Biochemist: The target is an endospore appendages core domain-containing protein from Legionellaceae: MMKQLNILFLTISMLFTAHQAQAMNLDLAPKGDKVLTNNTMWTIHATCHIHASSAKKTIKIHGVKNNSQVNGKSLNAGQTTSMTVYAEKTVQVTAEPGAQVSIMNLSNEAVQAVCST

The starting antibody Fv, numbered sequentially along each chain, is: VH: QVQLVQSGAEVKKPGASVKVSCKASGYTSKFPNFNWVRQAPGQGLEWMGWIIASTGTANYAQKVQGRVTMTADTSTSTAYMDLRSLRSDDTAVYYCAREDIILDGDEAEFVYVWGQGTTVTVSS VL: DIVMTQTPLSLSVTPGQPASISCKSSQSLYYEDFVEELYWYLQKPGQPPQLLIYEVSNRDSGVPDRFSGSGSGTDFTLKISRVEAEDVGIYYCMQAYTKRHTFGQGTKVEIK

The two are predicted to dock like this:
Amino acid sequence: MMKQLNILFLTISMLFTAHQAQAMNLDLAPKGDKVLTNNTMWTIHATCHIHASSAKKTIKIHGVKNNSQVNGKSLNAGQTTSMTVYAEKTVQVTAEPGAQVSIMNLSNEAVQAVCST
Amino acid sequence: QVQLVQSGAEVKKPGASVKVSCKASGYTSKFPNFNWVRQAPGQGLEWMGWIIASTGTANYAQKVQGRVTMTADTSTSTAYMDLRSLRSDDTAVYYCAREDIILDGDEAEFVYVWGQGTTVTVSS
Amino acid sequence: DIVMTQTPLSLSVTPGQPASISCKSSQSLYYEDFVEELYWYLQKPGQPPQLLIYEVSNRDSGVPDRFSGSGSGTDFTLKISRVEAEDVGIYYCMQAYTKRHTFGQGTKVEIK
């Protein structure tokens, strides 16, 4: 029997006792979505490196809670924006404590982001 | 097949309030924004505000700030727009509208749907 | 708030001829790496508005390819390559770049 579902990449929910700045992999399947939440007590400043093909792809980002910035553009609760990503692009993210966003891959190709603080 | 069905027409006197409902059915996104747009007779479209149903966060047009409250009930998939202290120039058709992206298996579809409109007439 | 200015406000077009509608914003809608949040709607007589074009140039599902959108920054254009009788109505541009959305005044398209 098959497989249920893959919740591994759903969120960084509860943190374990032993960790500081971490690298995080975000894998967006074709037409896939993820919800990301800053569950820490401090503002996250992350640099994300995109791994994908060289063709430009569209990611839709929806601000759900609190405030975030993406490449310096404000993404507050209620704001929705579309961003172009492609291979080896770098994206700067700032997320306040409790900030939550929904990220949707509108393309037919997988997109990975490797983010570090 | 996302659909938005609004409450029926209203006739009000100046100084009263009106509450228009907008019920969504069909596939929905996880974090829907409901927009409210009105159109006075013979006039263009005027955006009034939006609400994120899941969080209750709203933003209003400056012209109606202080007189409007937008709310939502996620258990019934219904958004509400409450406009207070009505004036004759609030006479309009009130629309709700909603952006959705439906992710169904390997498919993604951008959907932007409007309700049928609710006529509000304010006359003494 | 960003002011959206449409020109012309009224068009009278012979069937089969092209039409072009300009939409200018009082502030740039451009931000590097982001898609410009500029939308076009058509309101046919007696109907609610319907989406035609999202994010400058993408046709909504079912919209004929005679409709095209273009532009960037402050200047945006909707073109209809061959106007048909079913295209009659009022066309609106709208920006969602800021949290307070704004519409243009509308352009009425009629058949001569």

Structural biologist: All structures and outcomes here are computed by a model rather than measured.

Biochemist: The first round puts tyrosine in place of VH Pro32, in CDR-H1. What happens?

Structural biologist: Predicted affinity rises. Proline makes no lasting contact, whereas tyrosine rests against target His62. VH Asn33 and Glu99 gain hydrogen bonds to target His62 and Thr80 respectively, VH Phe110 replaces VH Ile101 against target Lys60, and VH Phe31 loses packing with target His62 and Ser102. The new ring may help its neighbors resettle. This becomes the parent sequence.

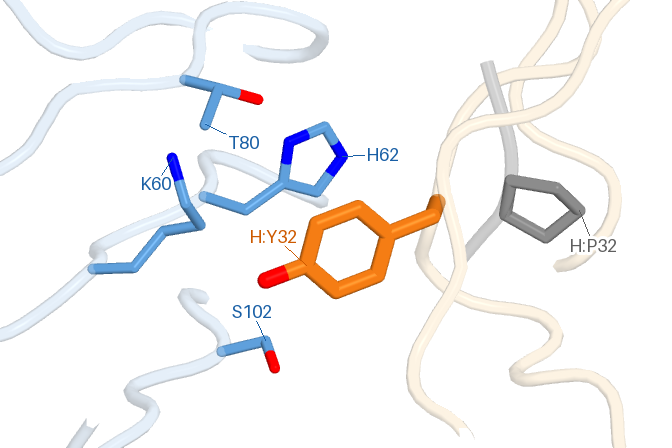
Tyrosine in place of VH Pro32 near target His62 and Thr80, with the old side chain gray, the new orange and target residues blue. Throughout, dashed lines are the polar contacts of just the one model drawn; the text counts only contacts that most of the models share.

Biochemist: And glutamine in place of VL Glu37, in CDR-L1?

Structural biologist: The modelled interface improves, so the swap stays. A hydrogen bond to the backbone of target Ser82 gives way to packing against target Thr81. A neutral amide may be easier to bury beside this strand than a charge.

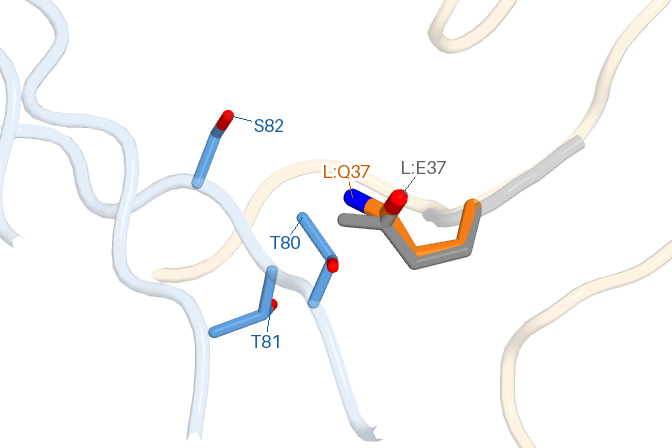
Glutamine in place of VL Glu37, with target Thr80, Thr81 and Ser82.

Biochemist: What about histidine in place of VH Phe31, in CDR-H1?

Structural biologist: It scores level with the parent sequence, which stands. Histidine keeps the contact with target Val64 and the backbone hydrogen bond to target His62, but loses target Val35. New contacts, VH Tyr32 with target Ser102 and VH Glu107 with target Lys31, may compensate.

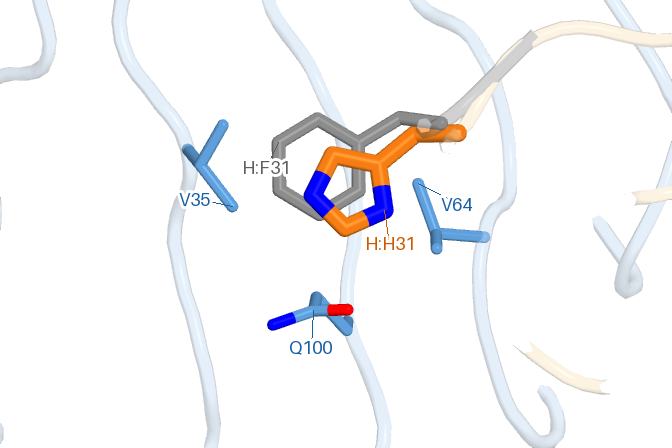
Histidine in place of VH Phe31, with target Val35 and Val64.

Biochemist: Histidine in place of VL Val35, in CDR-L1?

Structural biologist: Predicted affinity holds steady, and valine stays. Both residues pair backbone to backbone with target Ser82, which needs no particular side chain. Histidine also touches target Thr58 and hydrogen-bonds to target Thr84, while VH Ile52 loses target Gly78, for no net benefit.

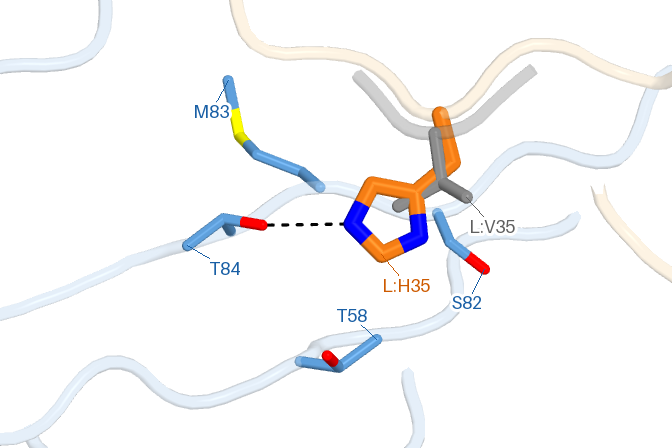
Histidine in place of VL Val35, with target Thr58, Ser82 and Thr84.

Biochemist: How does tyrosine in place of VH Phe31 fare?

Structural biologist: About the same in silico, so it is not kept. Either ring lies against target Val35 and Val64, and the hydroxyl appears to add little, although VH Glu107 again reaches target Lys31.

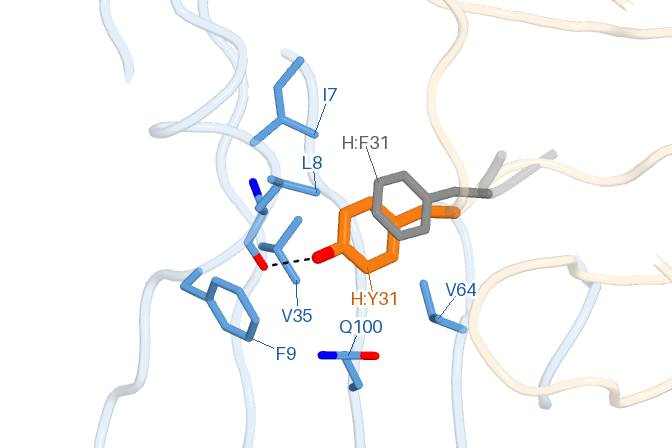
Tyrosine in place of VH Phe31, with target Val35, Val64 and Gln100.

Biochemist: Threonine in place of VH Tyr32?

Structural biologist: Predicted affinity falls, and tyrosine stays. Threonine only grazes target His62, probably being too short to cover it. Added contacts from VH Phe31 and VL Tyr31 do not make up the difference.

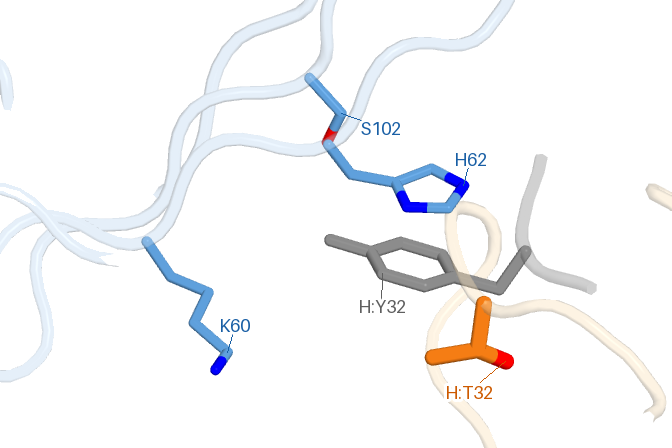
Threonine in place of VH Tyr32, with target Lys60, His62 and Ser102.

Biochemist: This round combines VH swaps: histidine in place of Asn33, glutamate in place of Ile52 and leucine in place of Phe110. The result?

Structural biologist: It scores far below the parent sequence and is dropped. These positions span the VH CDRs. Beforehand, VH Asn33 hydrogen-bonds to target His62 and Gly78, VH Ile52 touches target Val64, Ala77 and Gly78, and VH Phe110 meets target Lys60. The variant cannot be placed reliably. A charge facing that nonpolar patch could be costly, but no swap can be singled out.

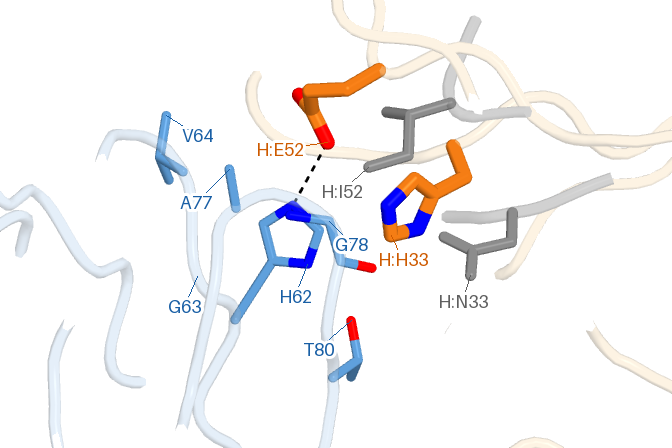
Histidine in place of VH Asn33 and glutamate in place of VH Ile52, with target His62, Val64, Ala77 and Gly78.

Biochemist: Also in VH, what of glutamine in place of Phe31, threonine in place of Asn33 and glutamine in place of Asp106?

Structural biologist: Predicted affinity falls sharply, and none is kept. The variant's position on the target is uncertain, so its contacts are unknown. VH Asp106, in CDR-H3, only brushes target Lys31, making the lost CDR-H1 ring and hydrogen-bonding asparagine likelier causes, though neither is isolated here.

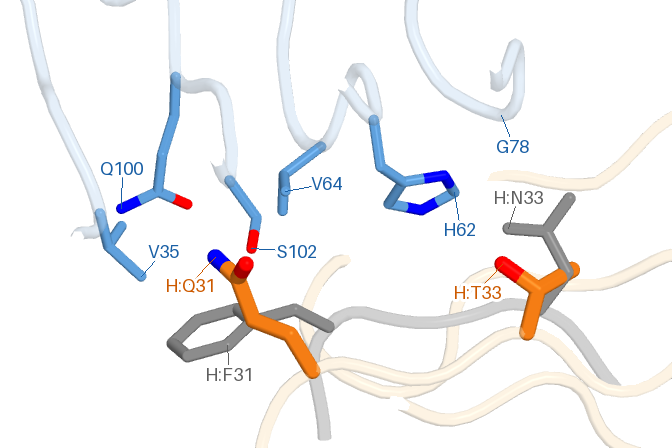
Glutamine in place of VH Phe31 and threonine in place of VH Asn33, overlaid on the parent's pose, with target Val35, His62, Val64 and Gly78.

Biochemist: Isoleucine in place of VH Tyr32?

Structural biologist: It underperforms in silico and is set aside. Isoleucine still touches target His62, so contact alone seems insufficient. With proline and threonine also trailing tyrosine, a broad aromatic face probably suits that histidine best.

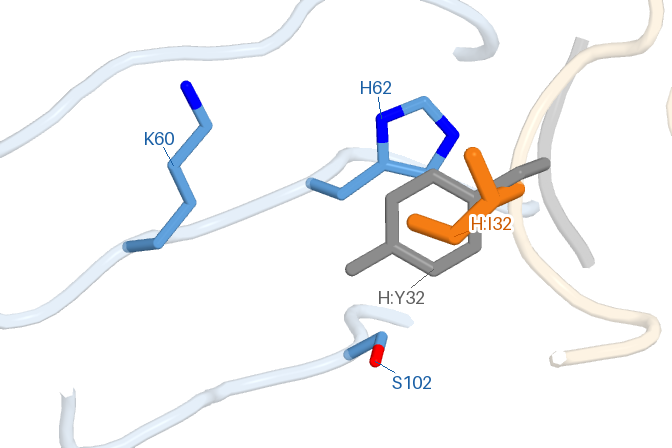
Isoleucine in place of VH Tyr32, with target Lys60, His62 and Ser102.

Biochemist: And aspartate in place of VH Trp50, in CDR-H2?

Structural biologist: The modelled interface deteriorates, so tryptophan remains. Its ring covers target Ala77 and Gly78, while aspartate scarcely reaches the glycine. These small, uncharged residues presumably favor a wide surface over a short acid.

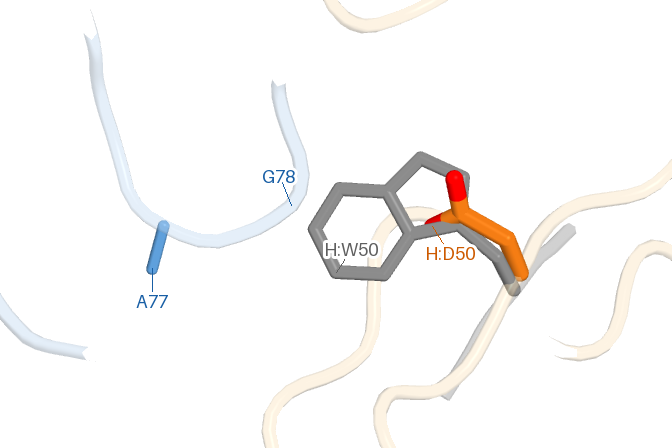
Aspartate in place of VH Trp50, with target Ala77 and Gly78.

Biochemist: Valine in place of VH Leu103, in CDR-H3?

Structural biologist: Predicted affinity is essentially unchanged, and leucine stays. Neither residue holds a steady target contact in this background, which may explain the indifference.

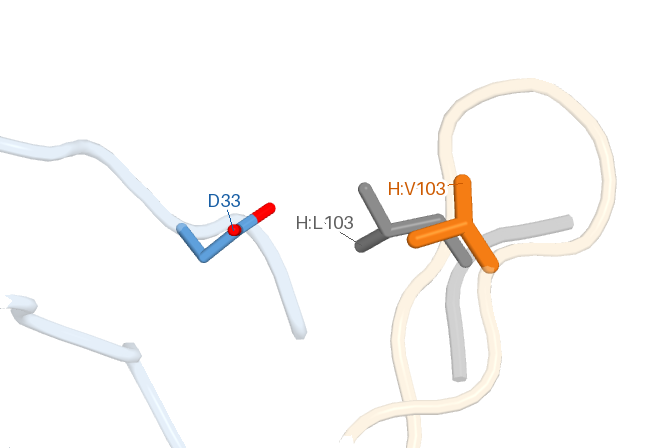
Valine in place of VH Leu103, with target Asp33.

Biochemist: What about proline in place of VH Ala108, valine in place of VH Glu109 and aspartate in place of VL Lys99?

Structural biologist: The combination is expected to enhance affinity and becomes the parent sequence. In CDR-H3, proline settles against target Lys31, which alanine only skims, while VH position 109 has no stable contact either way. In CDR-L3, lysine touches target Asn76 and Gln79, and aspartate touches target Gly78 and Gln79. VH Ile52 loses target Ala77 and Gly78. Proline may stiffen its loop, and aspartate may suit this lysine-rich face, but the credit cannot be divided.

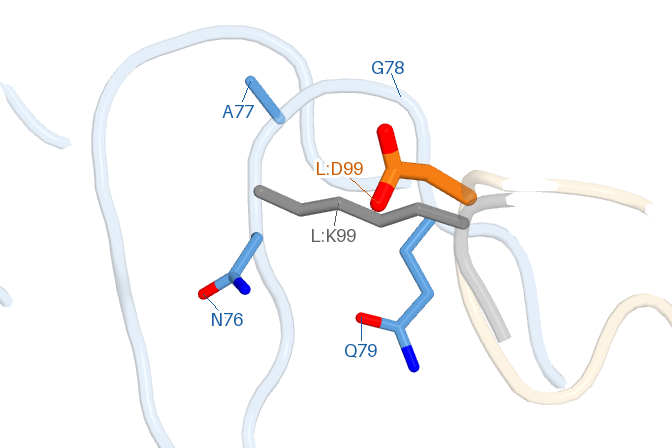
Aspartate in place of VL Lys99, with target Asn76, Gly78 and Gln79.

Biochemist: Tryptophan in place of VH Tyr112, in CDR-H3?

Structural biologist: It scores below the parent sequence and is discarded. Neither ring steadily touches the target, so the contacts do not explain this.

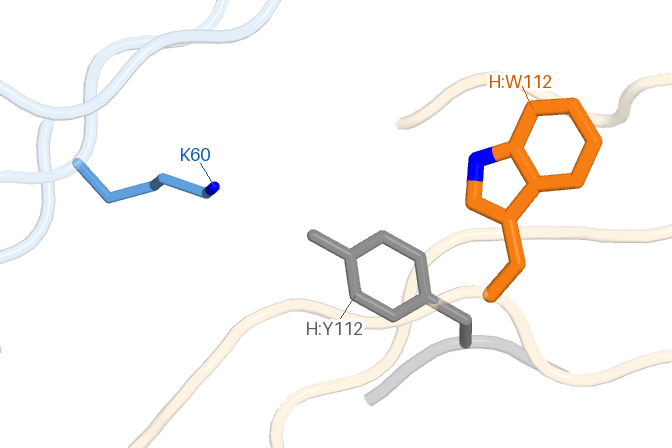
Tryptophan in place of VH Tyr112, with target Lys60.

Biochemist: Tyrosine in place of VL Asp33, in CDR-L1?

Structural biologist: That is expected to reduce affinity greatly, so aspartate stays. The backbone hydrogen bond with target Thr84 and packing against target Lys89 survive, but the salt bridge to that lysine disappears. This points to the charge as what matters.

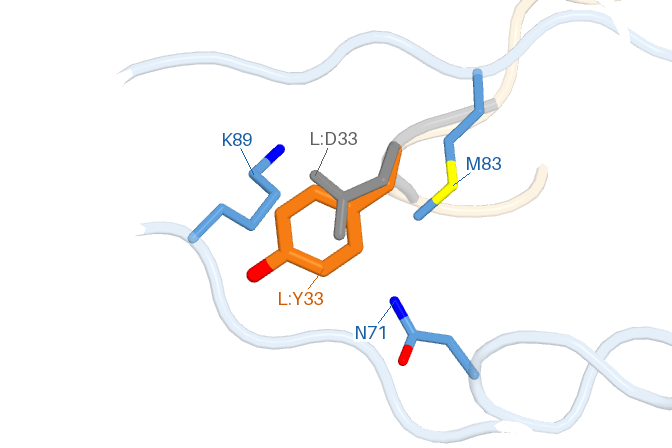
Tyrosine in place of VL Asp33, with the old binder overlaid on the new pose, near target Asn71, Met83 and Lys89.

Biochemist: In VL, what of lysine in place of Phe34, arginine in place of Glu55 and isoleucine in place of Asp99?

Structural biologist: The variant underperforms severely in silico and is dropped. It has no trustworthy placement. In the parent sequence, VL Phe34 in CDR-L1 nestles among target Val70, Lys73, Thr81 and Met83. VL Glu55 in CDR-L2 forms a salt bridge with target Lys60 and a hydrogen bond with target Ser82, and VL Asp99 meets target Gly78 and Gln79. Positive charges near those lysines are plausibly repelled, but the swaps are not tested separately.

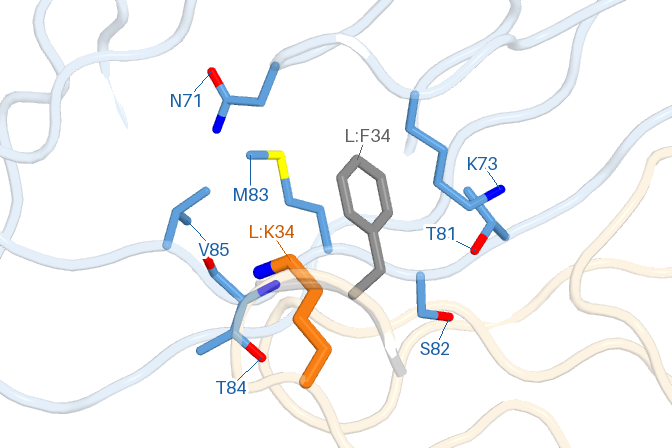
Lysine in place of VL Phe34, overlaid on the parent's pose, with target Lys73, Thr81 and Met83.

Biochemist: Which design is best overall?

Structural biologist: The one carrying VH Tyr32, Pro108 and Val109 with VL Gln37 and Asp99. Its predicted affinity is far above the start's, and its interface is modelled confidently. Its sequence is: VH: QVQLVQSGAEVKKPGASVKVSCKASGYTSKFYNFNWVRQAPGQGLEWMGWIIASTGTANYAQKVQGRVTMTADTSTSTAYMDLRSLRSDDTAVYYCAREDIILDGDEPVFVYVWGQGTTVTVSS VL: DIVMTQTPLSLSVTPGQPASISCKSSQSLYYEDFVEQLYWYLQKPGQPPQLLIYEVSNRDSGVPDRFSGSGSGTDFTLKISRVEAEDVGIYYCMQAYTDRHTFGQGTKVEIK

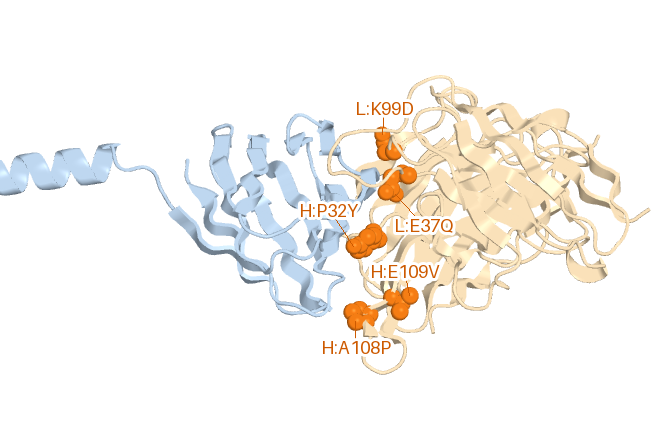
The final complex, with the target pale blue, the binder pale orange and side chains that differ from the start as orange spheres.

Biochemist: So what does this target want from a binder?

Structural biologist: The predictions favor acids facing its lysines, most clearly VL Asp33 at target Lys89, and probably VL Glu55 at target Lys60. They favor broad rings, VH Tyr32 on target His62 and VH Trp50 over target Ala77 and Gly78, and neutral glutamine at VL position 37. Hydrogen-bonding VH Asn33 and nonpolar VL Phe34 also appear to carry the interface, though that evidence comes from combined swaps, as does the support for VH Pro108, VH Val109 and VL Asp99. VH position 31 accepts other rings, and VL position 35 and VH position 103 tolerate the swaps tried. The predictions argue against shrinking VH Tyr32 or Trp50, enlarging VH Tyr112, removing the charge of VL Asp33 and, more tentatively, pointing positive side chains at the target's lysines.